Student: The target is the carrier domain of the highly reducing polyketide synthase fogA from Aspergillus ruber.
Target sequence: SLNAAILRLIKKRFSNLILMPLEQIDERKALPQFGVDSMIASEFRTWFYTVFKVDIPFLDLMSAQKSLEGLAVVVEGKL
Starting nanobody: QVQLQESGGGLVQAGGSLRLSCAASGNIYRLYIMGWYRQAPGKEREFVAAINRGGFANYADSVKGRFTISRDNAKNTVYLQMNSLKPEDTAVYYCASYSGKYWGQGTQVTVSS

Predicted structure:
């Protein structure tokens, strides 16, 4: 599905950003649980805009309520 | 533009300890995340541990409880304390950063039984 394809791209980018293999990334965990900080979040925000033309607010990427699954839903809704 | 230099590898008996260091130099301001991978002969390179600038660490399941990653941001240096070493920990250990873009040359760790 489109959502699954978006999630795969998001997970692959995130894997590179936090230096963890895809297999160890639970897409249901909130981003801060992986040690996402302001520097990593800024890099991720830029990537979302470059790839999808979707601006994800910086505070959402730092939010304890946002997961990679959640971000895939947001991206899908804004395409 | 970024150089990563590992040190601290060597030969150790099973149950022993080693501490690896990785010194970063060059254009270091973009080194948000640093970590360690390892590669045993005939195997794929394998994730060991990673740490962000604030000290939040992630570990491979195979090393949890035995290995500790830490960093000294003032020295731009990352450490891997390896305790309770096993023969299966034998590998070349590589320091890595940001999207796997920068890699050190590796340091050999050999754990004898």
């Amino acid at each position: 599905s489109l959502n699954a394809a978006i999630l795969r791209l998001i997970k692959k980018r995130f894997s590179n950003l936090i230096l963890m293999p895809l297999e160890q990334i639970d897409e249901r965990k909130a981003l801060p649980q992986f040690g996402v900080d302001s520097m990593i979040a800024s890099e991720f925000r830029t990537w979302f805009y470059t790839v999808f033309k979707v601006d994800i607010p910086f505070l959402d990427l730092m939010s304890a309520q946002k997961s990679l699954e959640g971000l895939a839903v947001v991206v899908e809704g804004k395409l | 533009q970024v150089q990563l230099q590992e040190s601290g590898g060597g030969l150790v008996q099973a149950g022993g300890s080693l501490r690896l260091s990785c010194a970063a130099s060059g254009n270091i301001y973009r080194l948000y995340i640093m970590g360690w991978y390892r590669q045993a002969p005939g195997k794929e390179r394998e994730f060991v541990a990673a740490i962000n600038r604030g000290g939040f660490a992630n570990y491979a399941d195979s090393v949890k409880g035995r290995f500790t990653i830490s960093r000294d941001n003032a020295k731009n240096t990352v450490y891997l304390q390896m305790n309770s070493l096993k023969p299966e920990d034998t590998a070349v250990y590589y320091c890595a950063s940001y999207s796997g873009k920068y890699w050190g040359q590796g340091t050999q760790v050999t754990v004898s039984s």

Tutor: Every structure and every binding outcome we discuss is computed by a structure prediction model; none has been measured in an assay.

Student: Counting straight along the nanobody chain, Ile33 is in CDR1 and packs on the target's Ile18 and Leu19. True or false: I33F strengthens binding to the target.

Tutor: True, by the prediction: binding improves, and this mutant becomes the reference. Phe33 still packs on the target's Ile18 but trades Leu19 for Gly35 and Ile40. Nearby, the nanobody's Tyr32 also gains contact with Ile40, while Phe47 loses Gln24. The likely reason is size: a larger, greasy aromatic ring can cover more of this nonpolar patch.

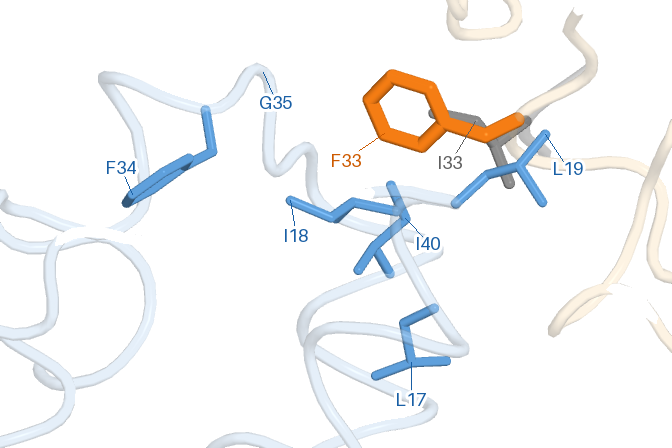
I33F in close-up, with the old side chain in gray, the new one in orange and target residues including Ile18, Leu19, Gly35 and Ile40 in blue. Each close-up shows one of several predicted models, with close polar atoms joined by dashes; a bond that most other predictions lack is treated as absent in the text.

Student: The next mutant makes three swaps together: F33I, A96V and S99D. In the reference, Phe33 packs on the target's Ile18, Gly35 and Ile40. In CDR3, Ala96 packs on Leu19, and Ser99 packs on Asn16 and shares a backbone-to-backbone hydrogen bond with it. Statement: this trio would impair recognition of the target. True?

Tutor: Not true; recognition is predicted to improve, so all three swaps carry forward. Ile33 returns to Ile18 and Leu19, Val96 only grazes Leu19, and Asp99 forms a salt bridge with the target's Arg13. Around them, the nanobody's Tyr37 exchanges packing on Leu19 for a side-chain hydrogen bond to its backbone, Phe47 picks up Leu19 and Ala50 lets it go. The opposite charges of Asp99 and Arg13 probably suit each other, but with three swaps at once, no single one can take the credit.

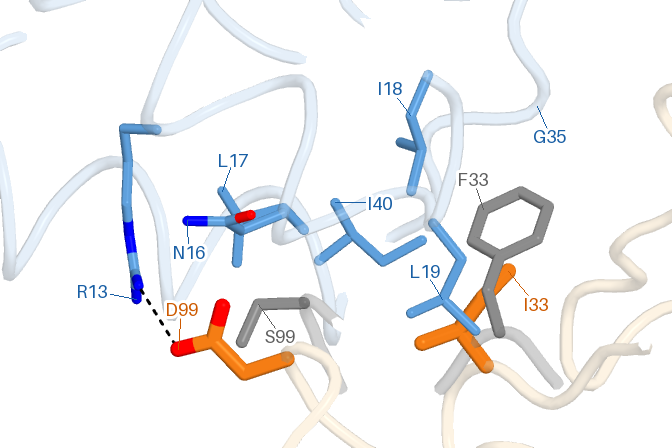
F33I and S99D in close-up, with target residues including Arg13, Asn16, Ile18 and Leu19.

Student: Now G35W, at the end of CDR1. The nanobody's own Gly35 makes only slight contact with the target's Leu19. Is this swap likely to hurt the interaction?

Tutor: Yes, it likely hurts it, and by a large margin, so the reference stays. The model finds no binding pose it trusts for this mutant, so there are no new contacts to read. Glycine has no side chain and tryptophan has the bulkiest of all; the simplest inference is that there is no room for it here.

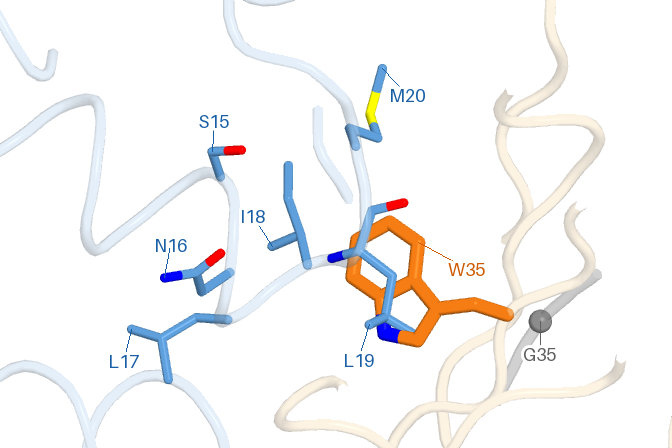
G35W laid onto the earlier design's pose, near the target's Asn16, Ile18, Leu19 and Met20.

Student: Back in CDR1, Tyr32 packs on the target's Met39 and Glu43. Does Y32N do anything to binding at all?

Tutor: Yes, it is predicted to weaken it, and the swap is dropped. Asn32 keeps Met39 but loses Glu43, and the hydrogen bond from the nanobody's Tyr37 to the Leu19 backbone goes too. Asparagine is smaller and more polar than tyrosine, so it probably offers Met39 a poorer surface.

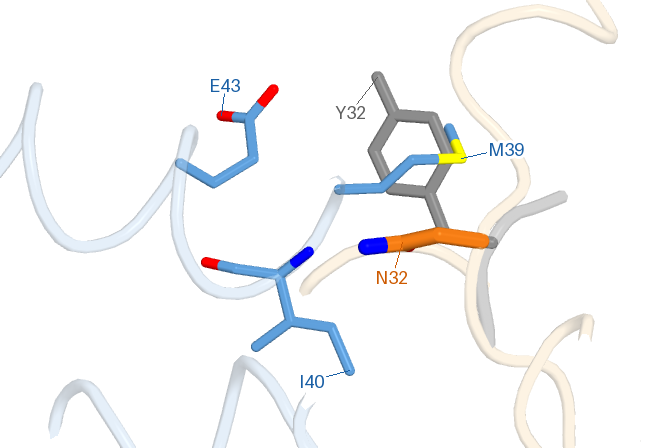
Y32N in close-up, with the target's Met39, Ile40 and Glu43.

Student: Another triple: N52K, N58D and Y98D. In CDR2, the side chain of Asn52 hydrogen-bonds to the backbone of the target's Gly35, while Asn58 packs on Met20 and hydrogen-bonds to the Phe34 backbone. Tyr98, in CDR3, lies at the edge of Glu43. True or false: the trio strengthens binding to the target.

Tutor: False; predicted binding gets much weaker, and the reference is unchanged. No trustworthy pose comes out, so the new side chains have no contacts to report. All three swaps introduce charge, and Asp98 would sit near the like-charged Glu43, which may be unfavorable. The mutant can't say which swap does the damage.

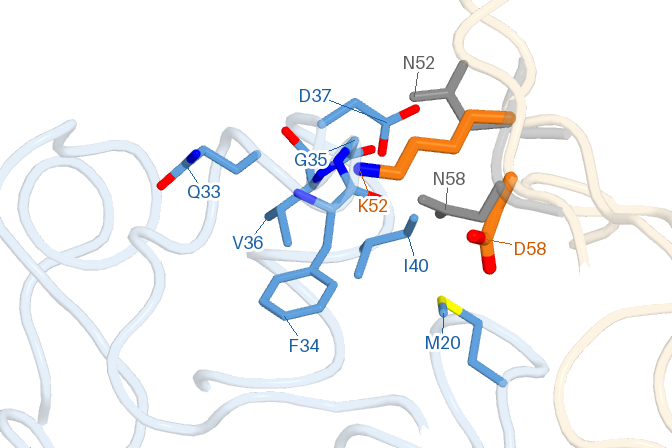
N58D and N52K laid onto the earlier design's pose, near the target's Met20, Phe34 and Gly35.

Student: Then take position 58 alone. Asn58 has that packing on Met20 and that hydrogen bond to the Phe34 backbone. Statement: N58G would impair recognition of the target. True?

Tutor: True, recognition is predicted to be badly impaired, so Asn58 stays. Gly58 hardly meets Met20 and has no side chain with which to make the hydrogen bond. The Tyr37 hydrogen bond to Leu19 also disappears, and a new contact between the nanobody's Ile33 and the target's Ile40 doesn't compensate. Losing the asparagine side chain is the likely cause.

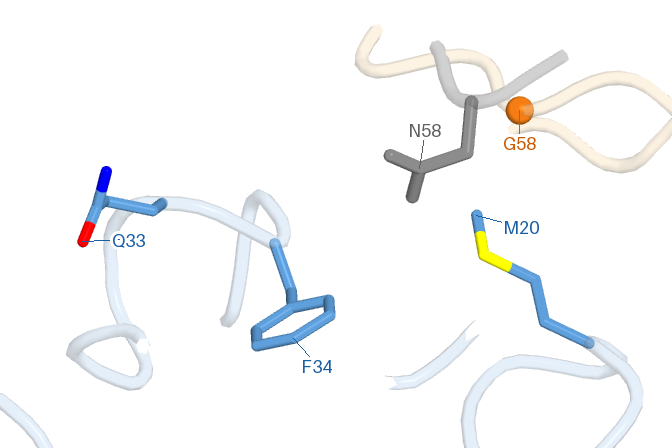
N58G in close-up, with the target's Met20, Gln33 and Phe34.

Student: Also in CDR2, Phe56 packs on the target's Gln33, Phe34 and Gly35. Is F56S likely to hurt the interaction?

Tutor: Yes, it likely hurts it severely, and the reference keeps Phe56. Ser56 retains only a faint contact with Gly35. Tyr98 of the nanobody now packs on Glu43, but Tyr37 loses its hydrogen bond to Leu19. A small polar side chain probably can't fill the space left by an aromatic ring.

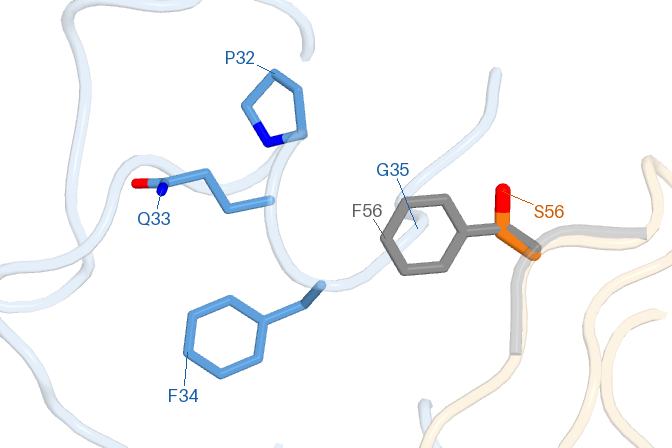
F56S in close-up, with the target's Pro32, Gln33, Phe34 and Gly35.

Student: Three more at once: Y32M, N58V and D99N. Tyr32 packs on the target's Met39 and Glu43, Asn58 has its Met20 and Phe34 contacts, and Asp99 holds the salt bridge with Arg13. Does this mutant do anything to binding at all?

Tutor: Yes, it is predicted to weaken it greatly, so none of the three is kept. Again the model settles on no reliable pose. Valine can't make the side-chain hydrogen bond of Asn58, and neutral Asn99 can't form a salt bridge with Arg13; either loss might contribute, but the swaps aren't separated here.

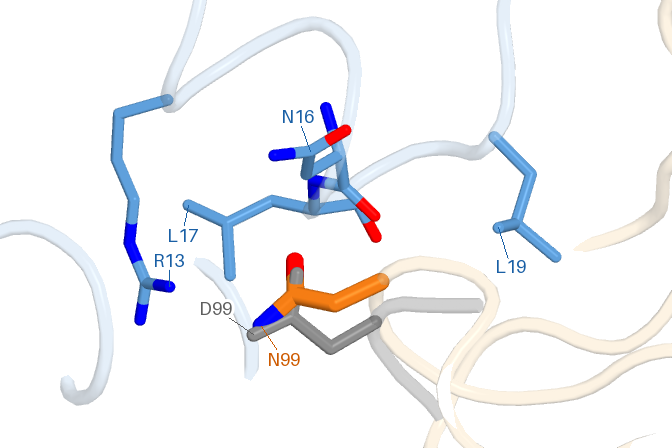
D99N in close-up, with the target's Arg13, Asn16, Leu17 and Leu19.

Student: What about Y32F alone? Tyr32 still packs on the target's Met39 and Glu43, and the swap removes just its hydroxyl. True or false: it strengthens binding to the target.

Tutor: True, in the model's view: binding improves, and Phe32 enters the reference. It packs on Met39 and Glu43 as before and adds Ile40. Without the polar hydroxyl, the ring is probably better matched to the greasy side chains of Met39 and Ile40.

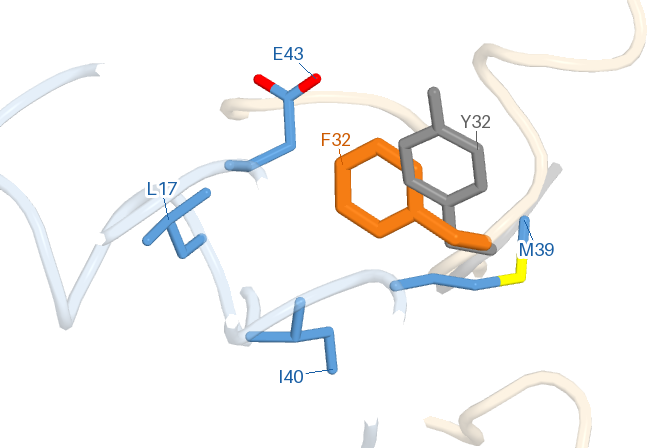
Y32F in close-up, with the target's Leu17, Met39, Ile40 and Glu43.

Student: With that reference, Arg53 in CDR2 packs on the target's Met39. Statement: R53K would impair recognition of the target. True?

Tutor: Not true; recognition is predicted to hold about steady. With no gain, the reference keeps Arg53. Lys53 still packs on Met39. Elsewhere, the nanobody's Arg30 gains a salt bridge with Glu43, while Phe32 loses Ile40 and Asp99 loses Asn16. Arginine and lysine are both long and positively charged, which probably explains why they are interchangeable here.

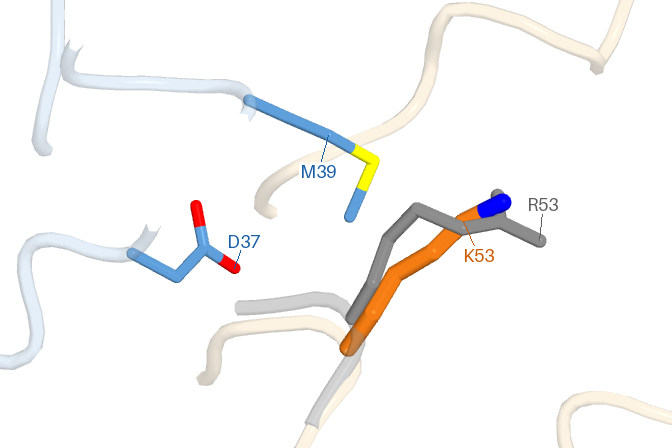
R53K in close-up, with the target's Asp37 and Met39.

Student: In CDR3, Asp99 has its salt bridge with the target's Arg13 and packs on Asn16. Is D99Y likely to hurt the interaction?

Tutor: No, it should actually help, according to the prediction, and Tyr99 joins the reference. It hydrogen-bonds to both Arg13 and Glu43 and packs on Arg13, Asn16, Leu17 and Glu43. The salt bridge is gone, but a large aromatic side chain with a polar hydroxyl can likely make up for it by engaging more of the surface.

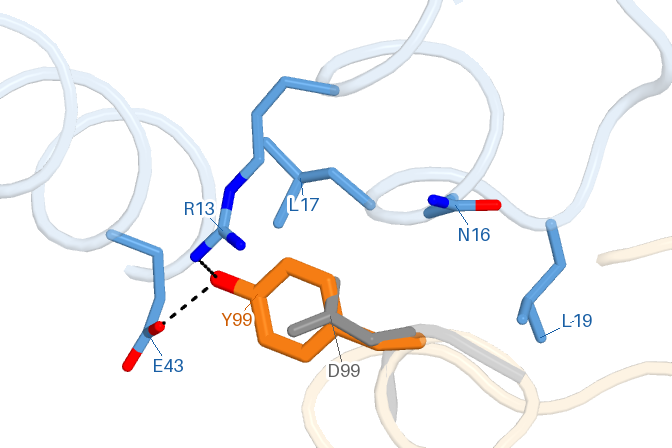
D99Y in close-up, with target residues including Arg13, Asn16, Leu17 and Glu43.

Student: Back to Phe56, packed on the target's Gln33, Phe34 and Gly35. Methionine is greasy too, so does F56M do anything to binding at all?

Tutor: Yes, it is predicted to weaken it a great deal, and Phe56 stays. Met56 packs on Gly35 alone. Arg30 gains a salt bridge with Glu43, but Phe32 loses Leu17, Phe47 loses Gln24, and the backbone hydrogen bond from the nanobody's Tyr59 to Gln24 is lost. Set beside F56S, this suggests that greasiness isn't enough and that the flat aromatic ring matters.

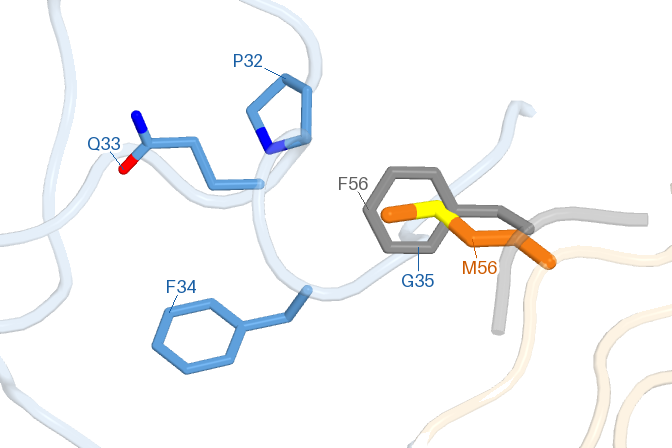
F56M in close-up, with the target's Pro32, Gln33, Phe34 and Gly35.

Student: Position 52 on its own, then. The Asn52 side chain hydrogen-bonds to the backbone of the target's Gly35. True or false: N52E strengthens binding to the target.

Tutor: False; predicted binding gets far weaker, so Asn52 remains. The model has no pose it trusts, so no contacts can be compared. Glutamate is longer and negatively charged, and probably can't simply take over asparagine's role.

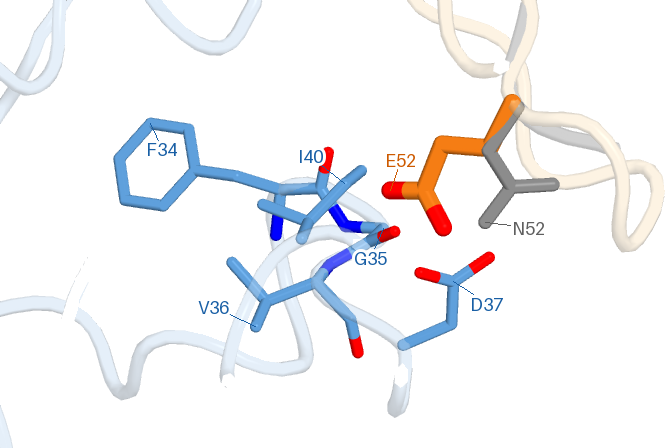
N52E laid onto the earlier design's pose, near the target's Phe34, Gly35 and Asp37.

Student: Phe32 now packs on the target's Leu17, Met39, Ile40 and Glu43. Statement: F32Y, which puts the hydroxyl back, would impair recognition of the target. True?

Tutor: True, recognition is predicted to be strongly impaired, and Phe32 is retained. Tyr32 hydrogen-bonds to Asp37 and packs on Asp37, Met39 and Ile40, giving up Leu17 and Glu43. Meanwhile Tyr99 loses its hydrogen bonds to Arg13 and Glu43 and its packing on Arg13. The polar hydroxyl probably favors Asp37 at the expense of the greasy contacts.

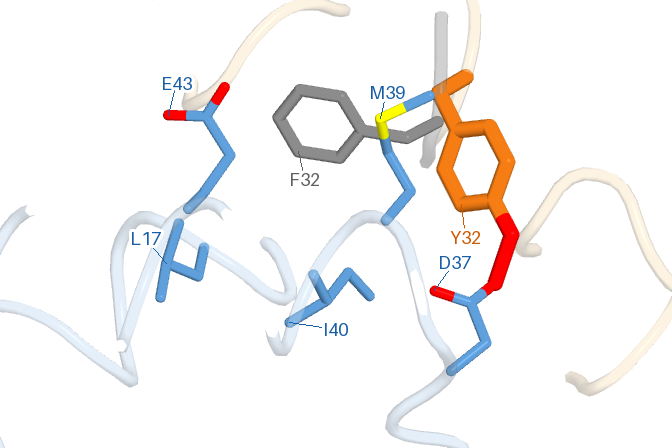
F32Y in close-up, with target residues including Leu17, Asp37, Met39 and Glu43.

Student: And F32A, which removes the ring from those same four target residues? Is it likely to hurt the interaction?

Tutor: Yes, it likely hurts it, though the predicted drop is smaller than for F32Y. The reference holds. Ala32 touches only Met39, and Tyr99 again loses both hydrogen bonds and its packing on Arg13. New contacts from the nanobody's Ile28 to Met39 and Ala50 to Leu19 don't make up the difference. Alanine is probably just too small to cover this patch.

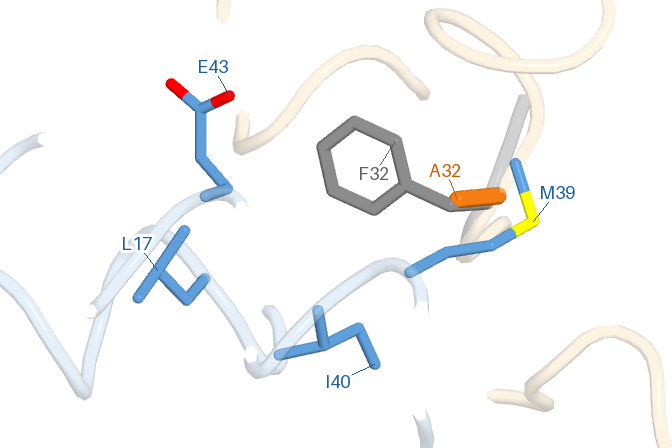
F32A in close-up, with the target's Leu17, Met39, Ile40 and Glu43.

Student: Ile33 packs on the target's Ile18 and Leu19. Does I33V do anything to binding at all?

Tutor: Yes, it is predicted to weaken it, so Ile33 stays. Oddly, Val33 keeps both contacts and adds Ile40. The losses are elsewhere: Phe32 leaves Leu17, and Tyr99 no longer packs on Glu43. Valine's smaller size may loosen the neighborhood, but the contacts don't fully explain the result.

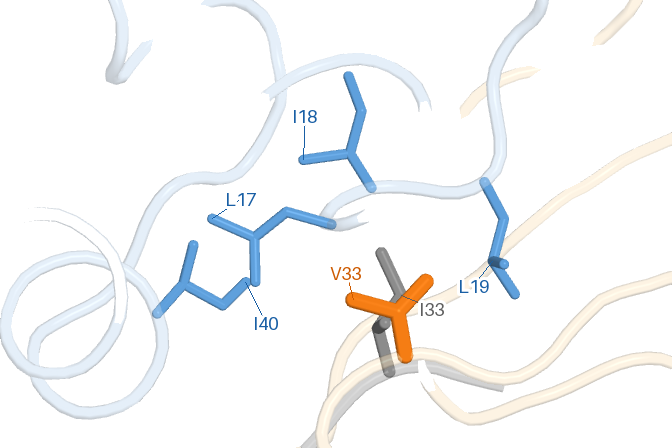
I33V in close-up, with the target's Leu17, Ile18, Leu19 and Ile40.

Student: Where does that leave the reference?

Tutor: The best design is the D99Y mutant, predicted to bind far better than the start. It differs by Y32F, A96V and S99Y.
Final nanobody: QVQLQESGGGLVQAGGSLRLSCAASGNIYRLFIMGWYRQAPGKEREFVAAINRGGFANYADSVKGRFTISRDNAKNTVYLQMNSLKPEDTAVYYCVSYYGKYWGQGTQVTVSS

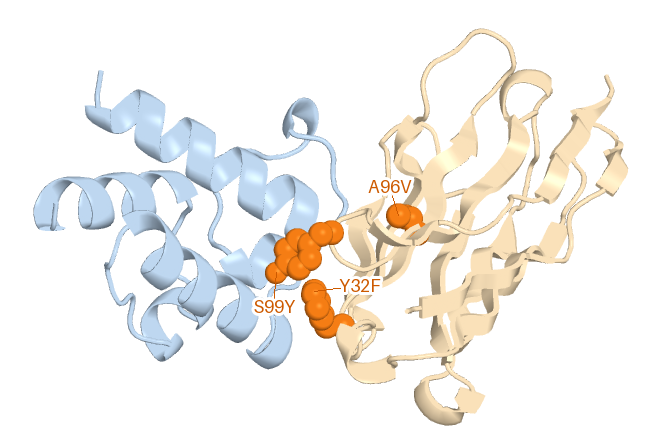
The whole final complex, with the target in pale blue, the nanobody in pale orange and the side chains that differ from the start as orange spheres.

Student: So what does this target want from a binder?

Tutor: The predictions favor aromatic rings at two nanobody positions. Phe32 covers the target's Leu17, Met39 and Ile40, where tyrosine, asparagine and alanine all do worse. Phe56 covers Gln33, Phe34 and Gly35, where serine and methionine both fail. At position 99, tyrosine beats aspartate by reaching Arg13 and Glu43 together.

CDR2 also needs precise polar side chains. Asn58 should stay, since glycine is costly, and so should Asn52, since glutamate is. Position 53 accepts arginine or lysine.

Position 33 wants a greasy side chain of good size. Isoleucine beats valine in the later design; phenylalanine beat isoleucine at the start, and its reversal came bundled with other swaps, so that choice remains open. Val96 also arrived in that bundle, so its own value is unknown.

What to avoid is bulk at the nanobody's Gly35, shrinking the side chains at 32, 56 or 58, and, more tentatively, adding negative charge near Glu43.